User: A lone tryptophan sits on a strand in the site I'm studying, on a DUF4391 domain-containing protein from Apilactobacillus. My starting point is a 64-residue minibinder.

Target: MILDIPNSAIINRIIPKDRFNFKDPTSIERIRWIAKLSTITINVLSNNVNEVEVISVDLLDFDINVIKKIKEKIPQEILFIVNEDIAVMEYNKQFFSKKIGSKLSMTGISTDDIRDNFVRQILEISDTSIPLTEQINKYNKLKQLEKNITDINNKIKKSTQLNKKQELARKRYVLEQSKIKIEGEL

Starting binder: DDDRRARRAAIAERLMARYRADNGLDPDLSSFFMIDGDDLYLFFDLPDGDFEVPKYDFRDYEAR

Folding the sequences together gives this model.
Amino acid sequence: MILDIPNSAIINRIIPKDRFNFKDPTSIERIRWIAKLSTITINVLSNNVNEVEVISVDLLDFDINVIKKIKEKIPQEILFIVNEDIAVMEYNKQFFSKKIGSKLSMTGISTDDIRDNFVRQILEISDTSIPLTEQINKYNKLKQLEKNITDINNKIKKSTQLNKKQELARKRYVLEQSKIKIEGEL
Amino acid sequence: DDDRRARRAAIAERLMARYRADNGLDPDLSSFFMIDGDDLYLFFDLPDGDFEVPKYDFRDYEAR
Repeated sequence: MILDIPNSAIINRIIPKDRFNFKDPTSIERIRWIAKLSTITINVLSNNVNEVEVISVDLLDFDINVIKKIKEKIPQEILFIVNEDIAVMEYNKQFFSKKIGSKLSMTGISTDDIRDNFVRQILEISDTSIPLTEQINKYNKLKQLEKNITDINNKIKKSTQLNKKQELARKRYVLEQSKIKIEGEL
Repeated sequence: DDDRRARRAAIAERLMARYRADNGLDPDLSSFFMIDGDDLYLFFDLPDGDFEVPKYDFRDYEAR
């Protein structure tokens, strides 16, 4: 198990696939309600997050859009475990996923902390002293910078004029310095 | 819209509580719900290892 769950929180029930009404049933092999992480089942406090459901999904091929469609139907906070080794969570309408190399930790003194720290673990963020929303904003800036750098690299590869290559390389350097700065802040 | 979705979530919570009461179940029995258009599915982790999934139509429970 990639998450150590207290016995009091374990559910471990197969959810019937026909409740999800997908037109391509070969994409989902199994959906299982693994656990409910709540003030009652794990004896912690709650502020804005009442509970986190742990749901495993076996897909023929990983497809985030299938997970998004499942999440549209279940308004509770969910930690998805896909194909036993991919963690997926939604935070503020954005989905994050990571192939898990080590066990996820259920950490914090509230369901709010536990939800946020699952997202942080997916993002590979260890610092819990900074608000998660700020950390996600920086993560999103990094992803945009990475995309912009990739786009510039492709333009350099296709350019036949030396002065255009040099201009693009200078622009790339500025973006690379911005990226290094933001990486240091996470 | 967001207001209707919030009202439907409240309906789902009430129906889960009513189902537990009507069937003599623990008020804290682990349960959740799923919404698919106008359909509501409730999931209960019953004490005998059974798993019950009642289905409801939200339109039967909404005031206009």

Expert: Every structure and every effect on binding here is computed, not measured. Each design makes replacements in the baseline, meaning the best binder so far, and is compared with it.

User: Binder Phe32 rests against target Ile15, Trp33 and Ile74. Does Phe32Tyr push affinity up or down?

Expert: Sharply down, as predicted, so the baseline stays. The tyrosine has no reliably modelled placement, leaving no contacts to interpret. Possibly its hydroxyl is costly to bury among these nonpolar side chains.

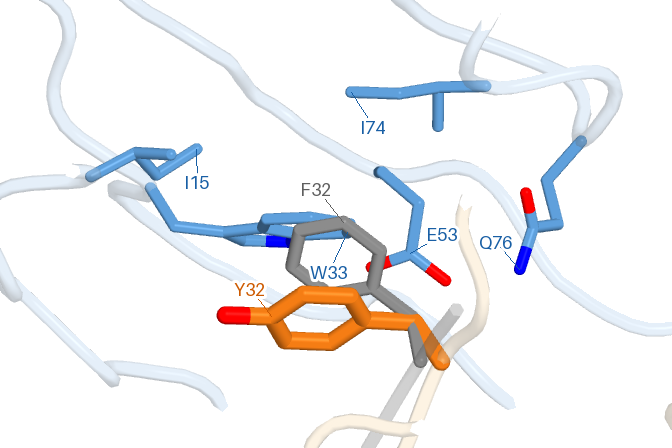
Phe32Tyr, with the old side chain gray, the new one orange, and target residues including Ile15, Trp33 and Ile74 blue. The close-ups each come from a single predicted structure, whose polar contacts are dashed; only those that persist from model to model count as bonds in the text.

User: Binder Ile35 makes a backbone-to-backbone hydrogen bond with target Lys73. Would ordering Ile35Leu give me a better binder?

Expert: No, the prediction is an equivalent binder, so isoleucine stays. Leucine keeps the bond and adds contact with target Pro75. The backbone probably matters most here.

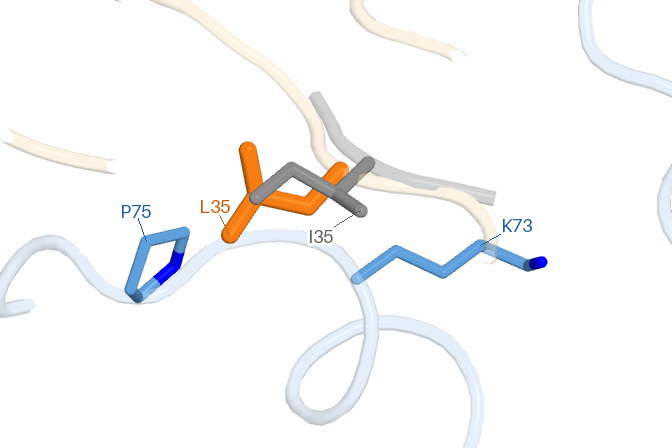
Ile35Leu beside target Lys73 and Pro75.

User: Binder Phe51 lies against target Arg13 and Trp33. Is Phe51Leu expected to enhance or reduce affinity?

Expert: It is expected to enhance it, and this design becomes the baseline. Leucine keeps both contacts and reaches target Ile15, while binder Ser30 now meets target Trp33. A smaller, branched side chain may settle into this surface more easily than a flat ring.

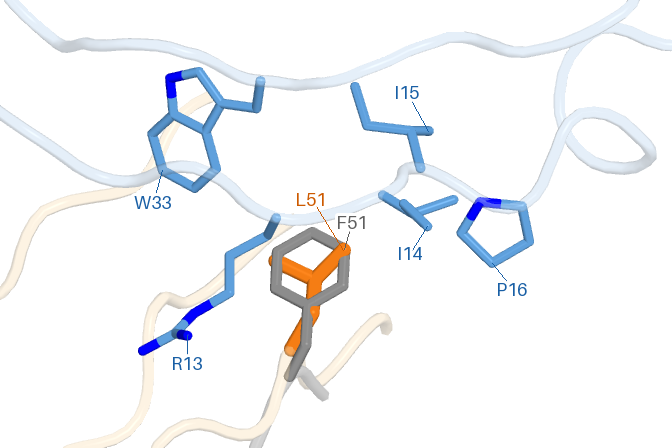
Phe51Leu with target Arg13, Ile15 and Trp33.

User: Binder Asp45 touches target Ile11 and Trp33 and forms a salt bridge with Arg13. Is Asp45Ala a gain or a loss for binding?

Expert: A predicted gain, and it is carried forward. Alanine gives up the salt bridge but nestles against all three target residues, and binder Asp50 gains a backbone hydrogen bond to target Arg13. The charge pair perhaps fails to repay the cost of stripping water from a carboxylate beside nonpolar groups.

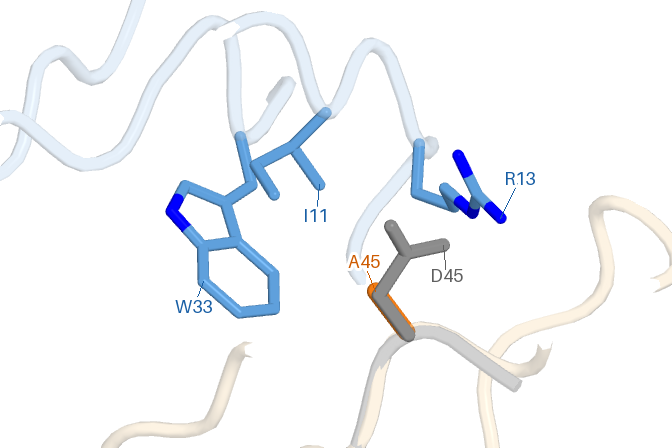
Asp45Ala among target Ile11, Arg13 and Trp33.

User: The backbone of binder Ser31 hydrogen-bonds to target Lys36. State whether Ser31Tyr is favourable or unfavourable for binding.

Expert: Strongly unfavourable in the prediction, so serine stays. The bond survives, but binder Asp28 loses contact with target Ile40. The bulky ring may displace the neighbouring binder loop.

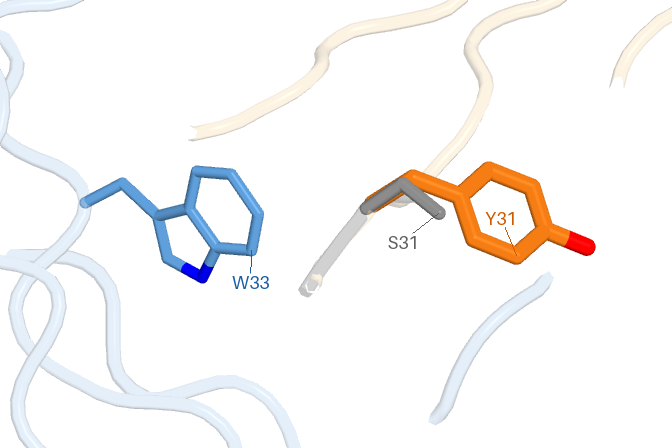
Ser31Tyr near target Trp33.

User: In this baseline, binder Phe32 contacts target Trp33, Glu53 and Ile74. Does Phe32Trp move affinity up or down?

Expert: Predicted affinity goes down, and the baseline holds. Tryptophan keeps those partners and adds target Ile15 and Ile55, so the contacts alone don't explain the loss. As with tyrosine, a larger and more polar ring may fit this space poorly.

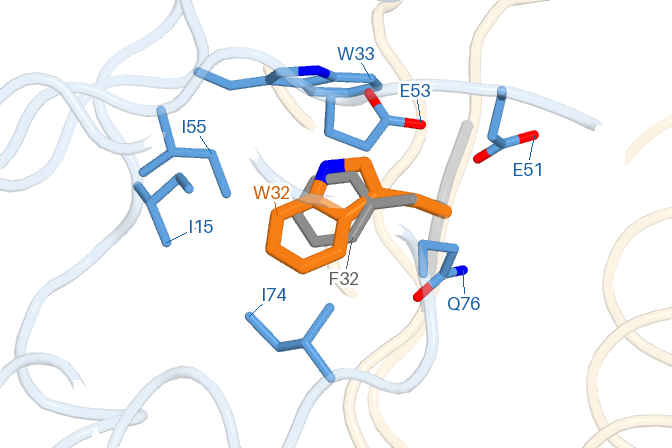
Phe32Trp amid target Ile15, Trp33, Glu53, Ile55 and Ile74.

User: Binder Asp50 has that backbone hydrogen bond to target Arg13. Would Asp50Gln give me a better binder than I have now?

Expert: No, an equivalent one as modelled, and it isn't adopted. The bond persists, presumably because it needs no particular side chain. Binder Asp36 also gains a hydrogen bond to target Asn21, without evident benefit.

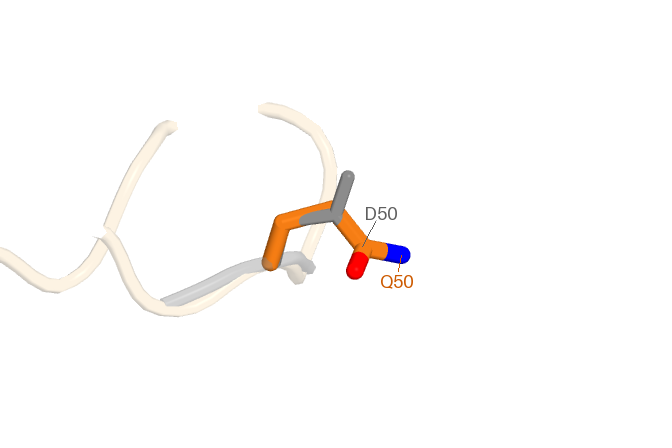
Asp50Gln, with no target residue close enough to draw.

User: Binder Arg5 hydrogen-bonds to the backbone of target Glu72, and binder Ser30 touches target Trp33. Are Arg5Tyr and Ser30Pro together expected to enhance or reduce affinity?

Expert: The pair is expected to do neither, so both are left out. From the helix, tyrosine keeps the bond and reaches target Pro75. In the loop, proline touches target Ile11 as well as Trp33. Each replacement could be neutral, or their effects could cancel.

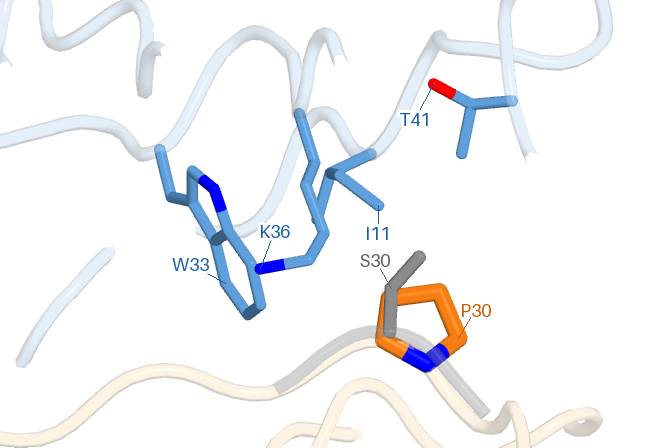
Ser30Pro with target Ile11, Trp33, Lys36 and Thr41.

User: Binder Tyr41 leans on target Arg19. In your view, is Tyr41Phe a gain or a loss?

Expert: Seemingly a wash, going by the prediction, so tyrosine stays. Phenylalanine makes the same contact, suggesting that the ring does the work and the hydroxyl is dispensable.

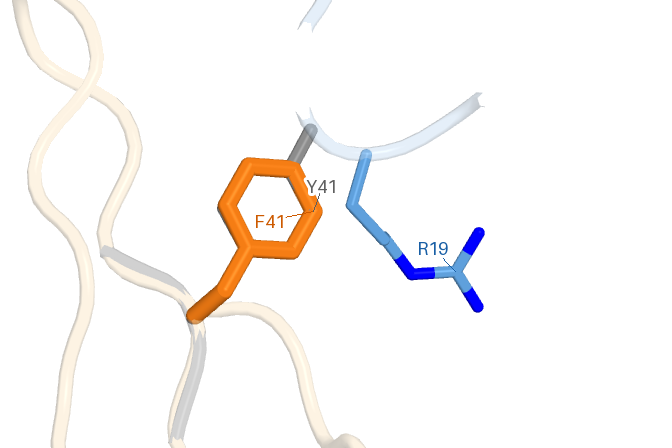
Tyr41Phe beside target Arg19.

User: Binder Phe43, on the second strand, sits against target Ile15. State whether Phe43Asp is favourable or unfavourable.

Expert: It is computed to be highly unfavourable, and is dropped. Aspartate forms salt bridges with target Arg13 and Arg19 but abandons Ile15. Elsewhere, despite some added packing, binder Met34 loses target Lys73, binder Ala45 loses target Arg13 and Trp33, and binder Glu13 nears the like charge of target Glu51. The ring likely provides nonpolar support that charge pairs cannot replace.

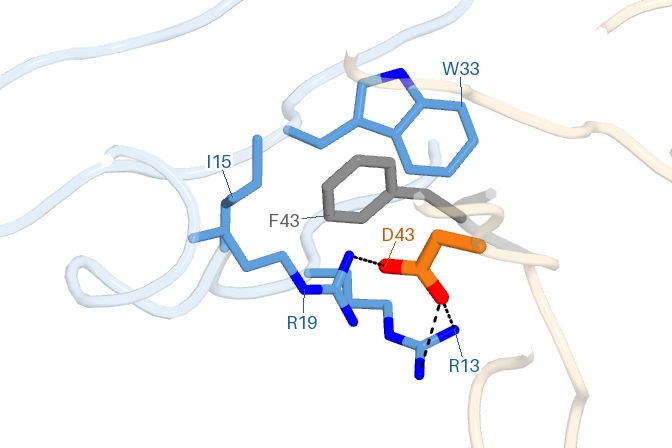
Phe43Asp among target Arg13, Ile15, Arg19 and Trp33.

User: Back at binder Tyr41, against target Arg19, does Tyr41Glu push affinity up or down?

Expert: Down, by the prediction, leaving the baseline unchanged. Glutamate trades the packing for a salt bridge with that arginine. Since phenylalanine is tolerated, a ring lying along the arginine seems more useful than an opposite charge.

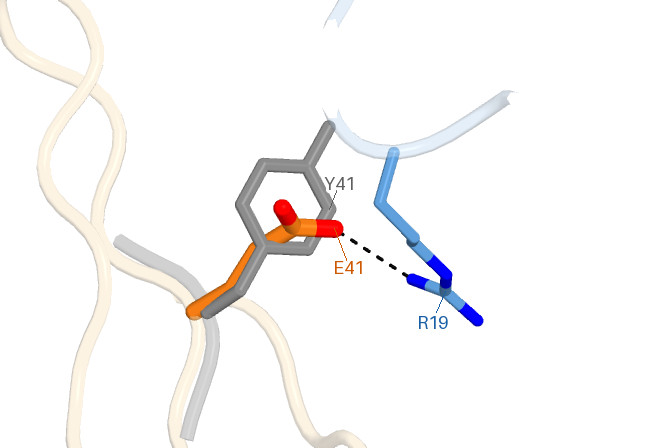
Tyr41Glu beside target Arg19.

User: Binder Phe33 touches target Pro75 and Gln76. Would ordering Phe33Leu get me a better binder?

Expert: No, a comparable binder is predicted, and it isn't kept. Leucine holds on to target Pro75 but loses Gln76, which suggests that the ring's extra reach contributes little.

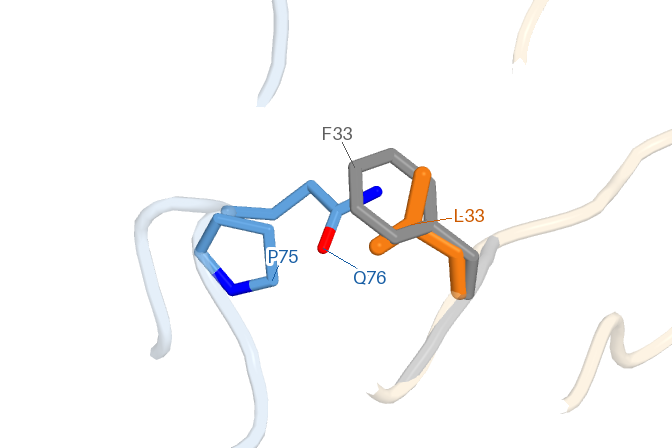
Phe33Leu near target Pro75 and Gln76.

User: Binder Asp50 still bonds to target Arg13 through its backbone. Is Asp50Gly expected to be affinity-enhancing or affinity-reducing?

Expert: Expected to be neither, so aspartate remains. Glycine makes the same bond with no side chain. Together with the glutamine design, that points to a backbone role.

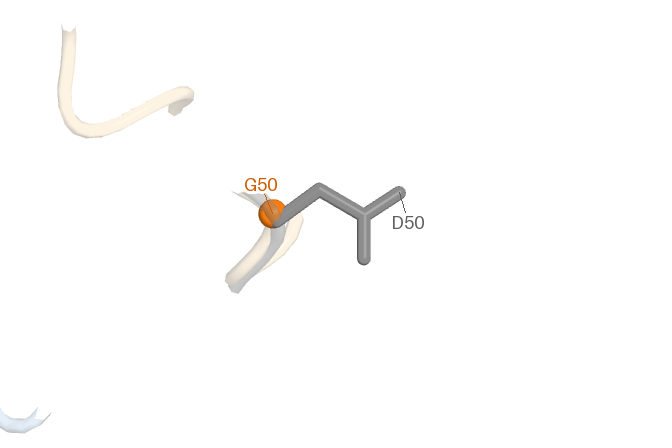
Asp50Gly, with no target residue near enough to show.

User: With binder Phe33 still against target Pro75 and Gln76, is Phe33Tyr a gain or a loss?

Expert: Neither, as modelled, and the baseline stands. Tyrosine preserves both contacts, and its hydroxyl apparently adds nothing useful.

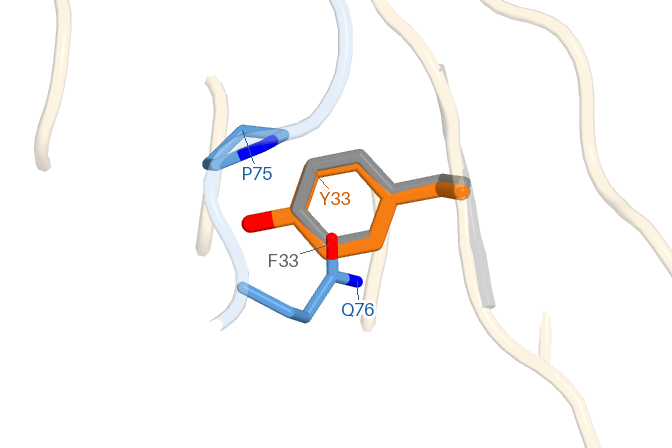
Phe33Tyr alongside target Pro75 and Gln76.

User: Binder Phe44 only grazes target Trp33. State whether Phe44Ser is favourable or unfavourable.

Expert: Very unfavourable in the prediction, so phenylalanine stays. Serine makes no lasting target contact. Binder Ser30 loses target Trp33 and binder Ala45 loses target Ile11, though binder Leu29 picks up target Thr41. The ring may brace the binder's own fold, positioning the residues that meet the target.

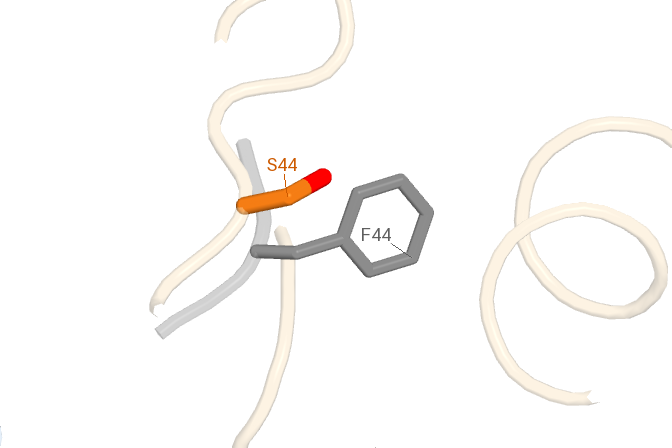
Phe44Ser, with no target residue within drawing range.

User: Again at binder Phe33, which contacts target Pro75 and Gln76, does Phe33Pro send affinity up or down?

Expert: Up, as predicted, making this the new baseline. Proline touches the same two residues, so the contacts don't explain it. With leucine and tyrosine both neutral, proline's restricted backbone may hold this part of the strand in a suitable shape.

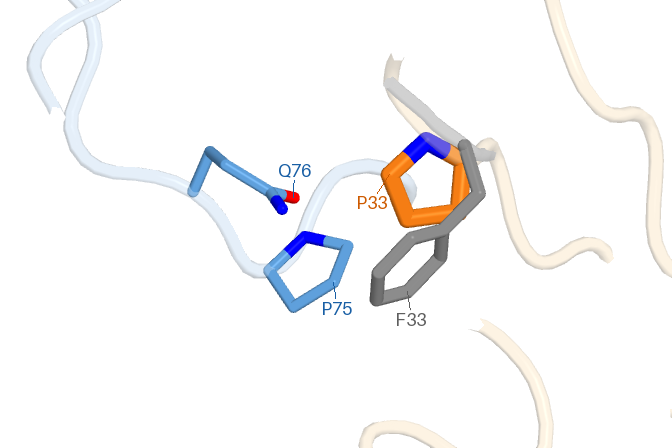
Phe33Pro next to target Pro75 and Gln76.

User: Binder Ala9, in the helix, has no consistent target contact, while binder Phe32 now touches target Ile15, Trp33, Glu53 and Ile74. Would ordering Ala9Ile with Phe32Leu give me a better binder?

Expert: Yes, a better binder is predicted, and both join the baseline. Isoleucine reaches target Pro75, leucine keeps all of the ring's partners except Ile15, and binder Ser30 gains contact with target Lys36. Added nonpolar contact from the helix or an easier fit at position 32 could be responsible, but neither replacement can be credited alone.

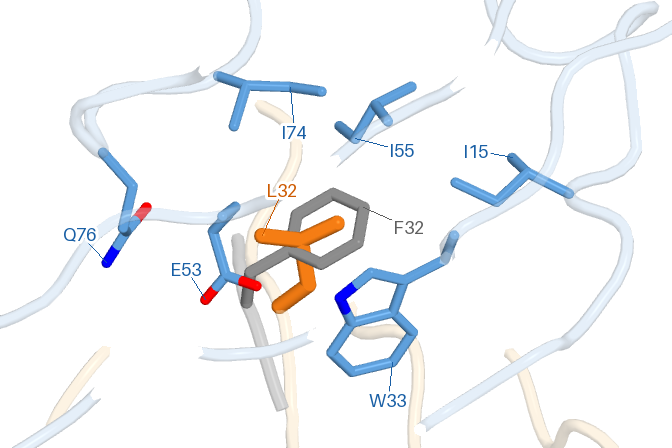
Phe32Leu with target Ile15, Trp33, Glu53 and Ile74.

User: Which design is best overall?

Expert: This last one, carrying Ala9Ile, Phe32Leu, Phe33Pro, Asp45Ala and Phe51Leu. It is predicted to bind far better than the start, with a confidently modelled interface.

Final binder: DDDRRARRIAIAERLMARYRADNGLDPDLSSLPMIDGDDLYLFFALPDGDLEVPKYDFRDYEAR

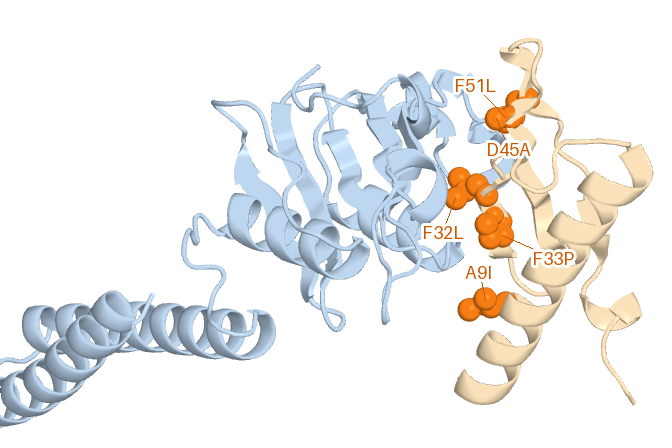
The whole final complex, with the target pale blue, the binder pale orange, and side chains that differ from the start as orange spheres.

User: What does this target want from a binder?

Expert: The predictions favour compact nonpolar side chains around target Trp33: alanine at binder position 45, leucine at 51, and leucine at 32 when paired with isoleucine at 9. They also favour binder Pro33 against target Pro75 and Gln76, binder Phe43 on target Ile15, and an aromatic ring at binder position 41 along target Arg19.

Backbone hydrogen bonds tie binder Ser31 to target Lys36, binder Ile35 to target Lys73, and binder Leu46, Gly49 and Asp50 to target Arg13. Positions 35 and 50 tolerate the replacements tried. Binder Met34 lies among target Arg19, Phe20, Lys73 and Ile74, and binder Asp36 pairs with target Lys73, though no design varies either.

On the binder, the predictions argue against larger rings at 32, tyrosine's bulk at 31, and removing the ring of Phe44, however little target it touches. They also disfavour trading packing for salt bridges to the target's arginines: at binder positions 41, 43 and 45, the acidic side chain fares worse than the uncharged ones.